# Designing a minibinder against a streptococcal DUF1700 protein

The target is a DUF1700 domain-containing protein from Streptococcus, possibly a single domain of it.

Target sequence: MTKVEYLAKLDWYLRKLPKDDYQEAMDYFREYFDESGPENEEAVIAELGTPKEAARDIISRLLDEKIIDADATETPKKMGNNGLDC

Starting minibinder: SEEDEEFILLAIAFLHFLSFVERIGELPGDDFAMKFAIKKMMELNGDEGISFEDLPEEKREMYLRLAKKFLKLARRYRKKKKKKKKKKKKKQ

Structure prediction before any mutation:
Amino acid sequence: MTKVEYLAKLDWYLRKLPKDDYQEAMDYFREYFDESGPENEEAVIAELGTPKEAARDIISRLLDEKIIDADATETPKKMGNNGLDC
Amino acid sequence: SEEDEEFILLAIAFLHFLSFVERIGELPGDDFAMKFAIKKMMELNGDEGISFEDLPEEKREMYLRLAKKFLKLARRYRKKKKKKKKKKKKKQ
């Protein structure tokens, strides 16, 4: 499976997201591939898993950011970036 | 897996709910949230042309189970927003 095919399948799962969340998720995956380079395409896809698994993981991360950031104000101890910096 | 598909459906529906909340500037109560969750999940899952009552029993049970999880998320979010407002007001 190529990078182009992988991203197209991710798009199928992620295009149902709200517009801003969709863009954030797709940009994350594009950057992931760009940082690894074209010679590592197969290794990256093997690491990320199936497009469905990758979609589930990024959606879970987006959801946790919304919920965790809301909960974090109960313990006003916060540092680091948002939850996408895993 | 079927659990992954249910999670994806629930999570995307809730992200749409939060996007809606940001647009209107108010956090709706449980009754609206329940109706929103079922309607949104049915739309996302391809059941938009069927009334909830006409769905097979298995689908109705699935949507109700997911809607309960949705309400838990909405209540956690509502609780958090309430505390954030108190903190900001006290700081001034």

Every structure here is a model, and every rise, fall or tie in binding is computed rather than measured.

## The contact surfaces of helices 1 and 3

We begin with S19Y+L73Y+K83Y. On binder helix 1, S19 rests against target P18; on helix 3, L73 grazes target L63 and I67, and K83 grazes target E74. Computed binding stays about level. Y19 adds a hydrogen bond to target D21 and Y73 settles against L63 and I67, but the extra contacts bring no evident benefit. The starting design remains the incumbent, our best so far.

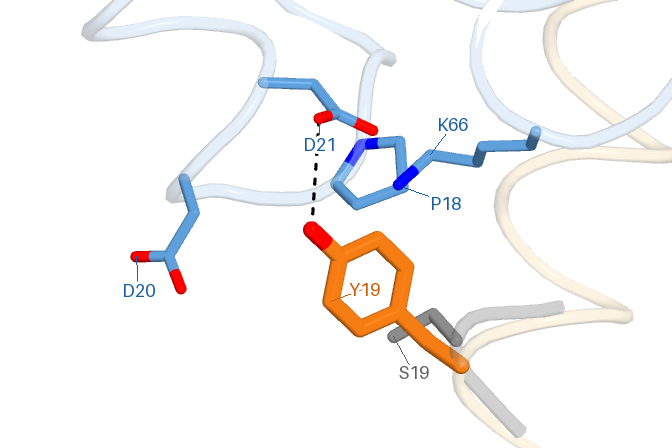
S19Y near target P18, D21 and K66, with the old side chain gray, the new one orange and target residues blue. In every panel, a dashed line is a polar contact in that particular model; the text goes by what most predictions agree on, which may be fewer bonds.

Next comes A11M+R76I. Binder A11 lightly touches target I59 and L63, and R76 brushes target I67. The predicted effect is neutral. M11 does reach I59, but I76 loses touch and contacts loosen near the start of helix 1, so the changes may cancel.

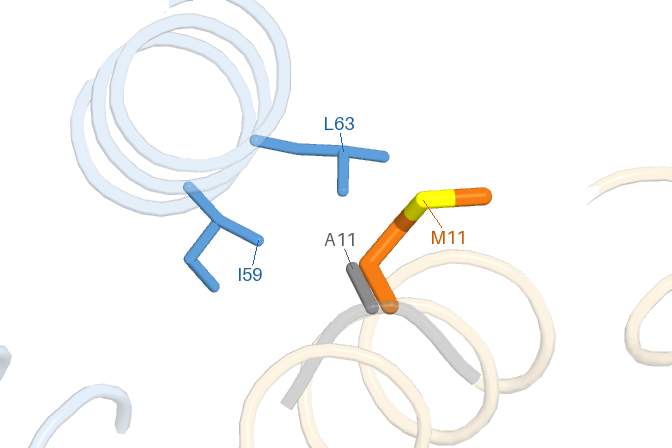
A11M beside target I59 and L63.

L73Y+K80D revisits binder L73 and replaces K80, which lies against target A70. Again, computed binding hardly moves. Y73 meets target L63 while D80 only skims I67, suggesting that the A70 contact matters little.

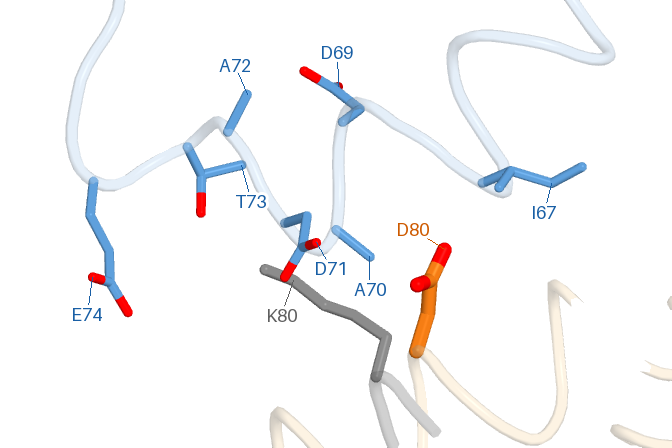
K80D near target I67 and residues D69 through E74.

Now consider I12T+K69A. Binder I12 sits against target K16, L17 and I59, while K69 has no lasting partner. This trial gives a predicted gain and becomes the incumbent. T12 keeps K16 and L17 but gives up I59, and A69 stays off the interface. A smaller, more polar side chain may suit the edge of the target loop, though we cannot separate the two substitutions.

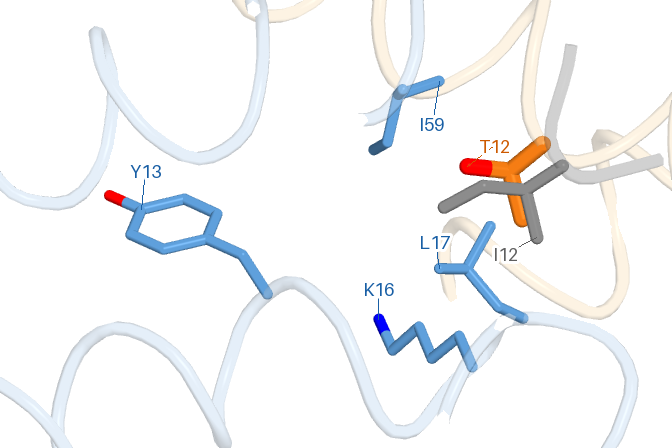
I12T among target Y13, K16, L17 and I59.

## Around target K52 and the K16–P18 loop

In E5K+F14L+L15I+K88E, binder E5 starts with a salt bridge to target K52. F14 touches target L63, L15 lies among P18, L62 and K66, and K88 has no contact. Computed binding goes down. The binder shifts, L14 and I15 still meet the target, and the salt bridge disappears. Putting a lysine opposite a lysine is a plausible cause.

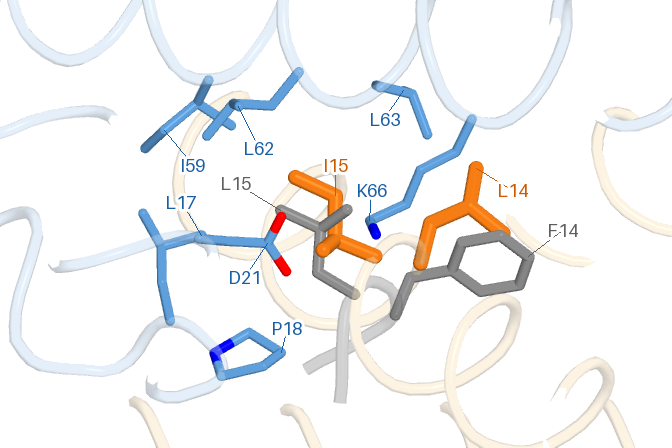
L15I and F14L near target L17, P18, L62, L63 and K66.

E5Y+F7L+S19G changes that glutamate again, along with binder F7, against target R56 and S60, and S19, against P18. The result is a predicted loss. Y5 cannot form the salt bridge, L7 retains only R56, and G19 lets go of P18. Each gives something up, so the cost may be shared.

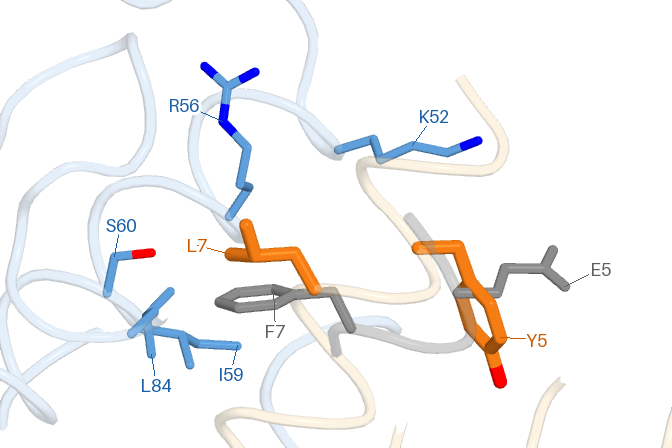
F7L and E5Y near target K52, R56, I59 and S60.

Take H16N+F20Y+P56S. Binder H16 hydrogen-bonds to the backbone of target K16 and leans on P18; F20 and P56 lie off the interface. The predicted effect is positive, and we carry all three forward. N16 preserves both interactions with a compact amide, and binder F7 regains a contact with target L63 that lapsed with I12T+K69A. The contacts do not single out a cause, and Y20 or S56 could act through the binder's own fold.

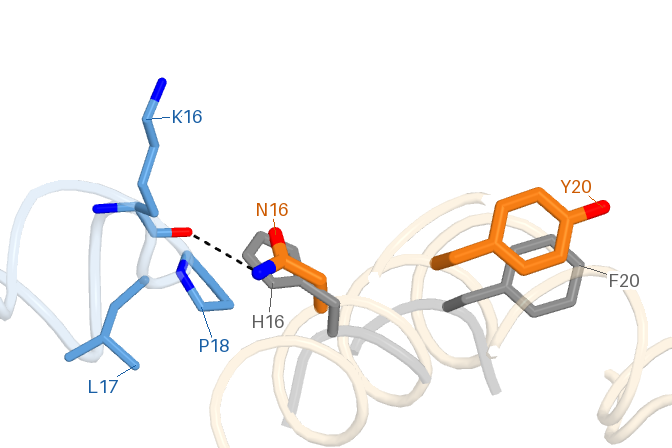
H16N and F20Y near target K16, L17 and P18.

With L15F+L18D+L44A+K84W, we alter binder L15 at target P18, L62 and K66, L18 at K66, L44 on helix 2 at K16, and the unengaged K84. Computed binding falls sharply. F15 touches more of the target and D18 forms a salt bridge with K66, yet binder F14 and R76 both lose target I67. Perhaps the ring is too bulky, or a charge is a poor replacement for leucine beside this hydrophobic patch.

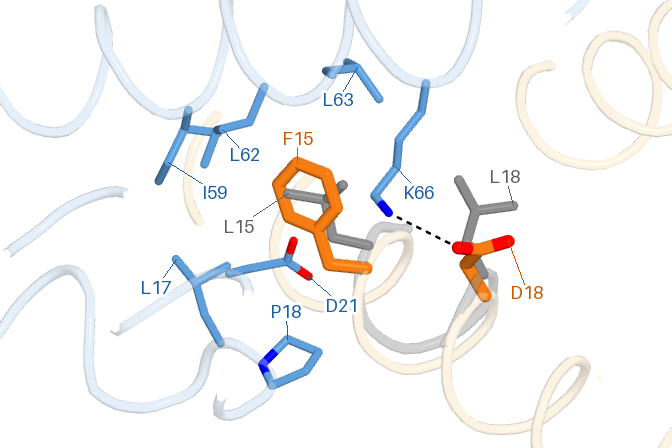
L15F and L18D near target P18, L62, L63 and K66.

E5R+K80Y replaces the binder's partner for target K52 and a lysine that now only grazes target I67. Here the predicted effect is negative. Y80 finds target D69 and A70, but R5 scarcely reaches K52. The broken salt bridge is the common thread with the other E5 trials.

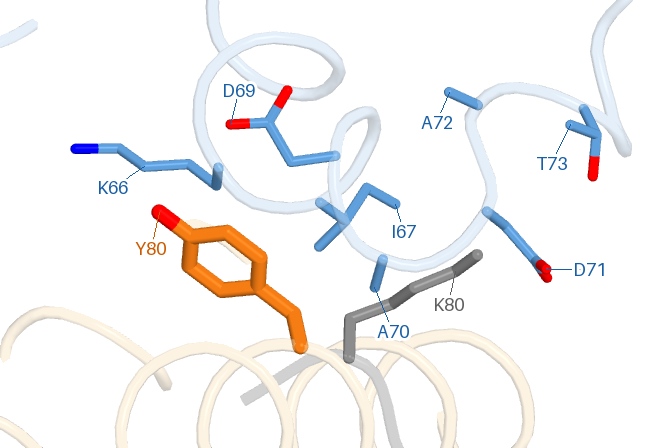
K80Y near target I67, D69 and A70.

## Along target I59, L63 and I67

Then comes A11P+L15Y+L73N+K83Y. Binder A11 skims target I59 and L63, L15 occupies its site by P18 and L62, L73 now rests on L63 and I67, and K83 is free. We see a large predicted loss. Y15 hydrogen-bonds to target D21, but N73 detaches and the binder shifts, breaking the salt bridge from its D4 to target R56. Proline lacks the backbone hydrogen a helix needs, making P11 a suspect alongside the bulky Y15.

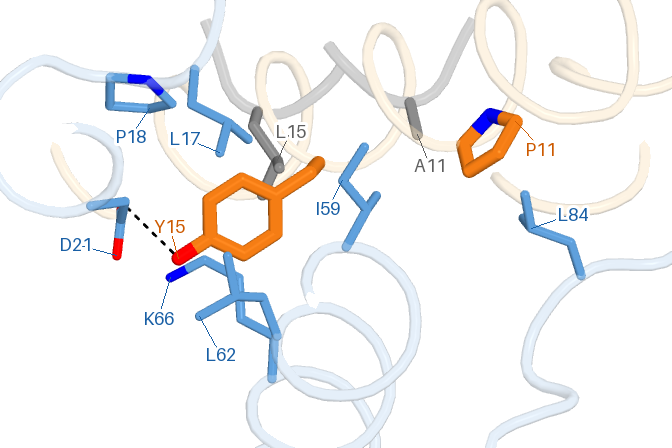
L15Y and A11P near target P18, D21, I59 and L62.

In N16W+L44Q+K84Y, binder N16 and L44 both touch target K16, and K84 touches nothing steadily. Computed binding drops. W16 keeps the backbone hydrogen bond and adds target L17, while Q44 largely withdraws. The cost could come from the large ring or from losing leucine's contact with the lysine's hydrocarbon stem.

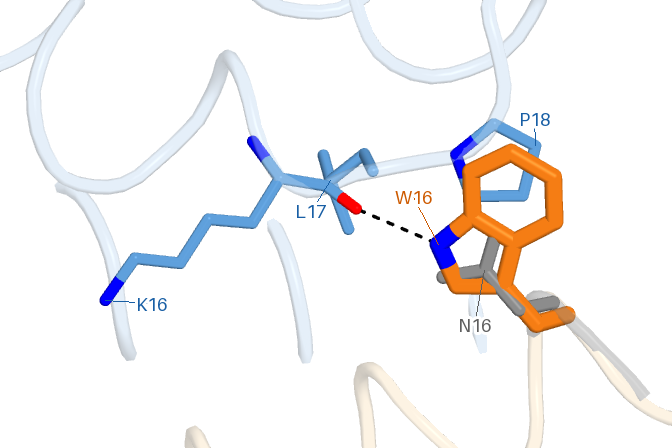
N16W beside target K16, L17 and P18.

Our next trial is A11G+F14V+F17Y+K86A. Binder A11 still skims target I59 and L63, F14 covers L63 and I67, and F17 and K86 make no steady contact. Computed binding goes up, giving us a new incumbent. V14 keeps only L63, but binder L15 now reaches L63 too, and L18 reaches I67. Trimming positions 11 and 14 may let those leucines seat better, although no substitution is tested alone.

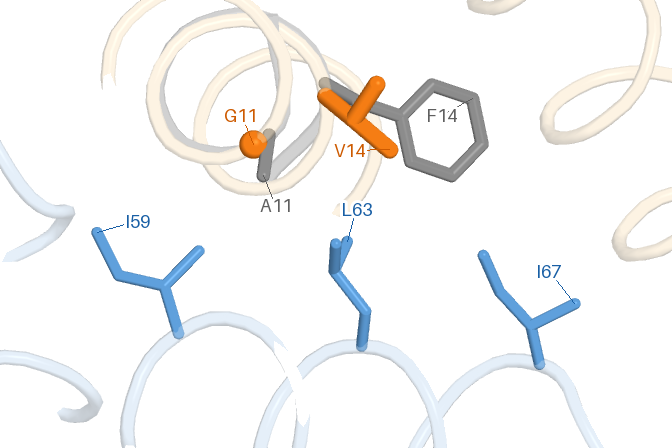
F14V and A11G facing target I59, L63 and I67.

V14P+N16H+R23K+L44I changes binder V14 at target L63, N16 at K16 and P18, L44 at K16, and the unengaged R23. The predicted effect is strongly negative. H16 and I44 keep their contacts, but P14 pulls back, the binder moves, and its D4 trades target R56 for K52. Since histidine served at position 16 before, a helix distorted by proline is the likelier explanation.

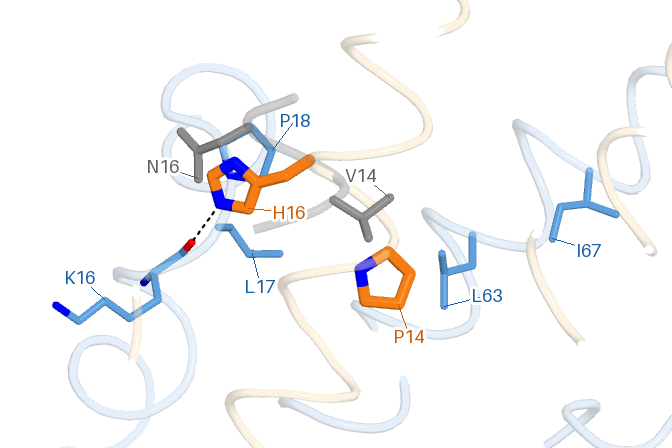
N16H and V14P near target K16, P18, L63 and I67.

L15I+K84N pairs binder L15, now surrounded by target L17, P18, L62, L63 and K66, with the free K84. Computed binding is essentially unchanged, so the incumbent stays. I15 keeps all those neighbors and adds D21, while N84 brushes target D69. This site apparently accepts either aliphatic isomer, which suggests that L15I was not the main problem when it came with E5K.

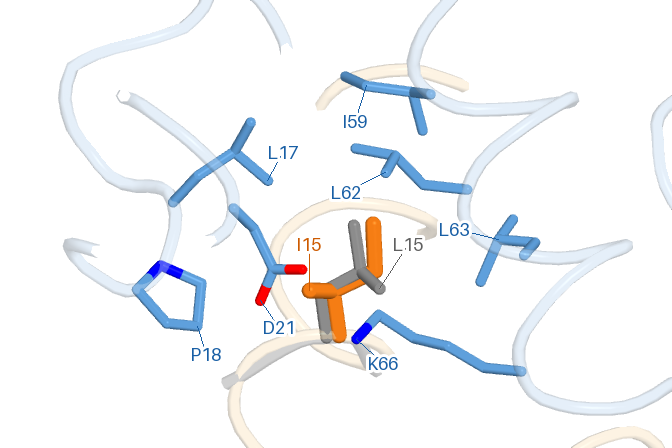
L15I among target L17, P18, D21, L62, L63 and K66.

Now take T12L+V14A+L73Y+K80F. Binder T12 touches target K16 and L17, V14 touches L63, and L73 touches I67. K80 by now lies along target I67 and D69 and hydrogen-bonds to the K66 backbone. The trial yields a predicted loss. L12 recovers target I59 and Y73 adds L63, but A14 recedes and F80 cannot make the hydrogen bond. Because Y73 was tolerated earlier, suspicion falls on the other substitutions.

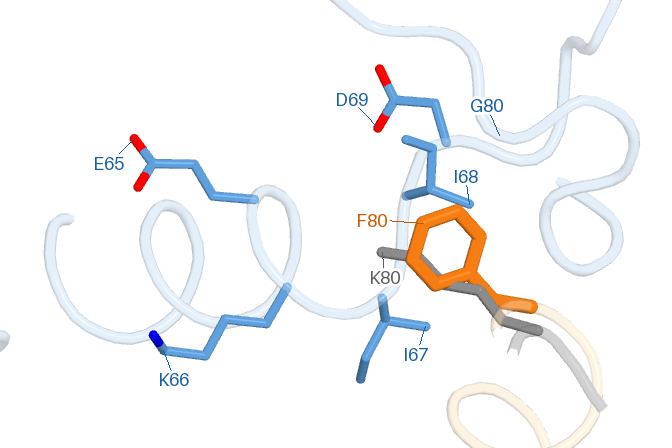
K80F near target K66, I67, I68 and D69.

## Helix 1 from target R56 to P18

In D4W+I8D+K87H, binder D4 starts salt-bridged to target R56, I8 nestles among Y13, R56 and I59, and K87 is free. Computed binding goes down steeply. W4 merely brushes target W12 and Y13, and D8 has no lasting contact. Losing a charge pair and a hydrophobic anchor together probably undoes this end of the interface.

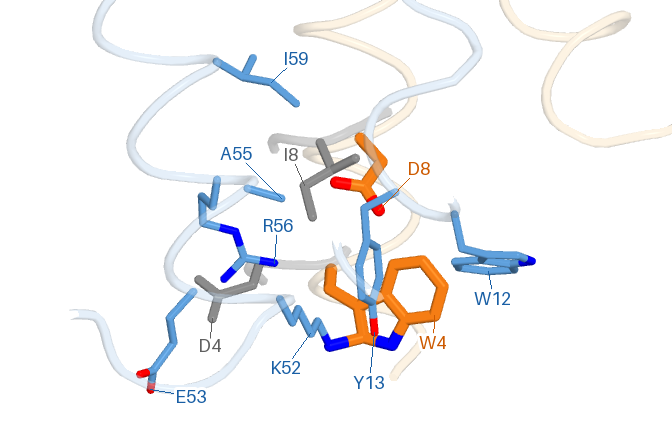
D4W and I8D near target W12, Y13, R56 and I59.

E5W+L15R+R76I+Y77M replaces binder E5 at target K52, L15 between P18 and L62, and R76 and Y77, both against I67. The predicted loss is large. W5 turns toward target W12 and Y13, abandoning the salt bridge. R15 pairs with target D21 but brings a positive charge near K66 in a largely hydrophobic site. M77 holds target I67, while binder L18 and L73 lose it, so several changes likely contribute.

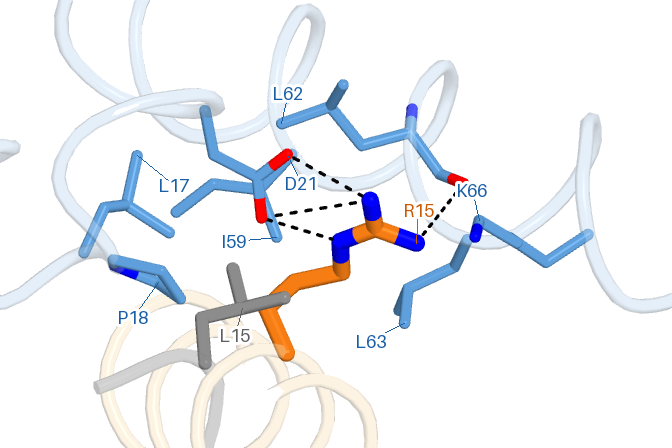
L15R near target P18, D21, L62 and K66.

T12K+L15Y changes binder T12, beside target K16 and L17, and the well-enclosed L15. Its predicted effect is markedly negative. Binder K12 hydrogen-bonds to the backbone of target Y13 and R15 but approaches the positive charge of that arginine. Y15 again bonds to target D21, and binder S19 loses P18. Repulsion and crowding may outweigh the new hydrogen bonds.

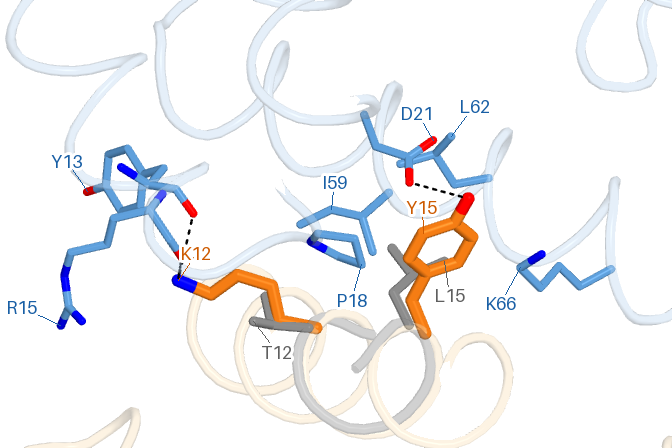
L15Y and T12K near target Y13, R15, P18 and D21.

With I8N+L73W, we replace binder I8, among target Y13, R56 and I59, and L73, against I67. Computed binding declines greatly. N8 loses Y13 and the binder shifts; W73 keeps I67, but binder L18 and K80 lose it. As with I8D, a polar group probably fits position 8 poorly, though the bulk of tryptophan may also displace the binder.

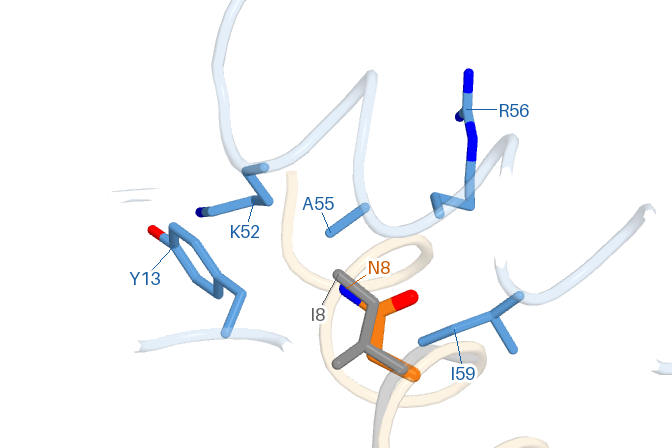
I8N among target Y13, R56 and I59.

## What this target wants

The best design carries I12T+K69A, H16N+F20Y+P56S and A11G+F14V+F17Y+K86A. Together they give a large predicted gain over the start, with a confidently modelled interface.

Final minibinder: SEEDEEFILLGTAVLNYLSYVERIGELPGDDFAMKFAIKKMMELNGDEGISFEDLSEEKREMYLRLAKAFLKLARRYRKKKKKKKAKKKKKQ

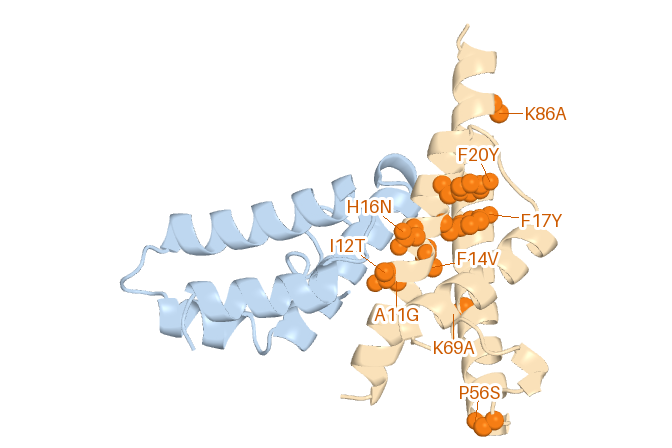
The final complex, with the target pale blue, the binder pale orange and side chains that differ from the start shown as orange spheres.

The predictions favor a binder whose first helix carries the interface. They favor acidic residues at binder positions 4 and 5, facing target R56 and K52, followed by hydrophobic F7 and I8 around I59. At position 15 they favor leucine or isoleucine between target P18 and L62.

Around these anchors, the preferred design has compact side chains: G11 and V14 near target L63, T12 beside the K16–P18 loop, and N16 hydrogen-bonded to its backbone. Binder L44 supports that loop, while L18, L73, R76, Y77 and K80 gather around target I67, with K80 also bonding to the K66 backbone.

The predictions argue against proline within helix 1, polar residues at binder position 8, positive charge at 5 or 12, and aromatic or charged residues at 15. Because substitutions always came in groups, these are inferences, firmest where they recur. Added contacts alone are a poor guide: the predicted gains here come with smaller interface side chains and with the anchors intact.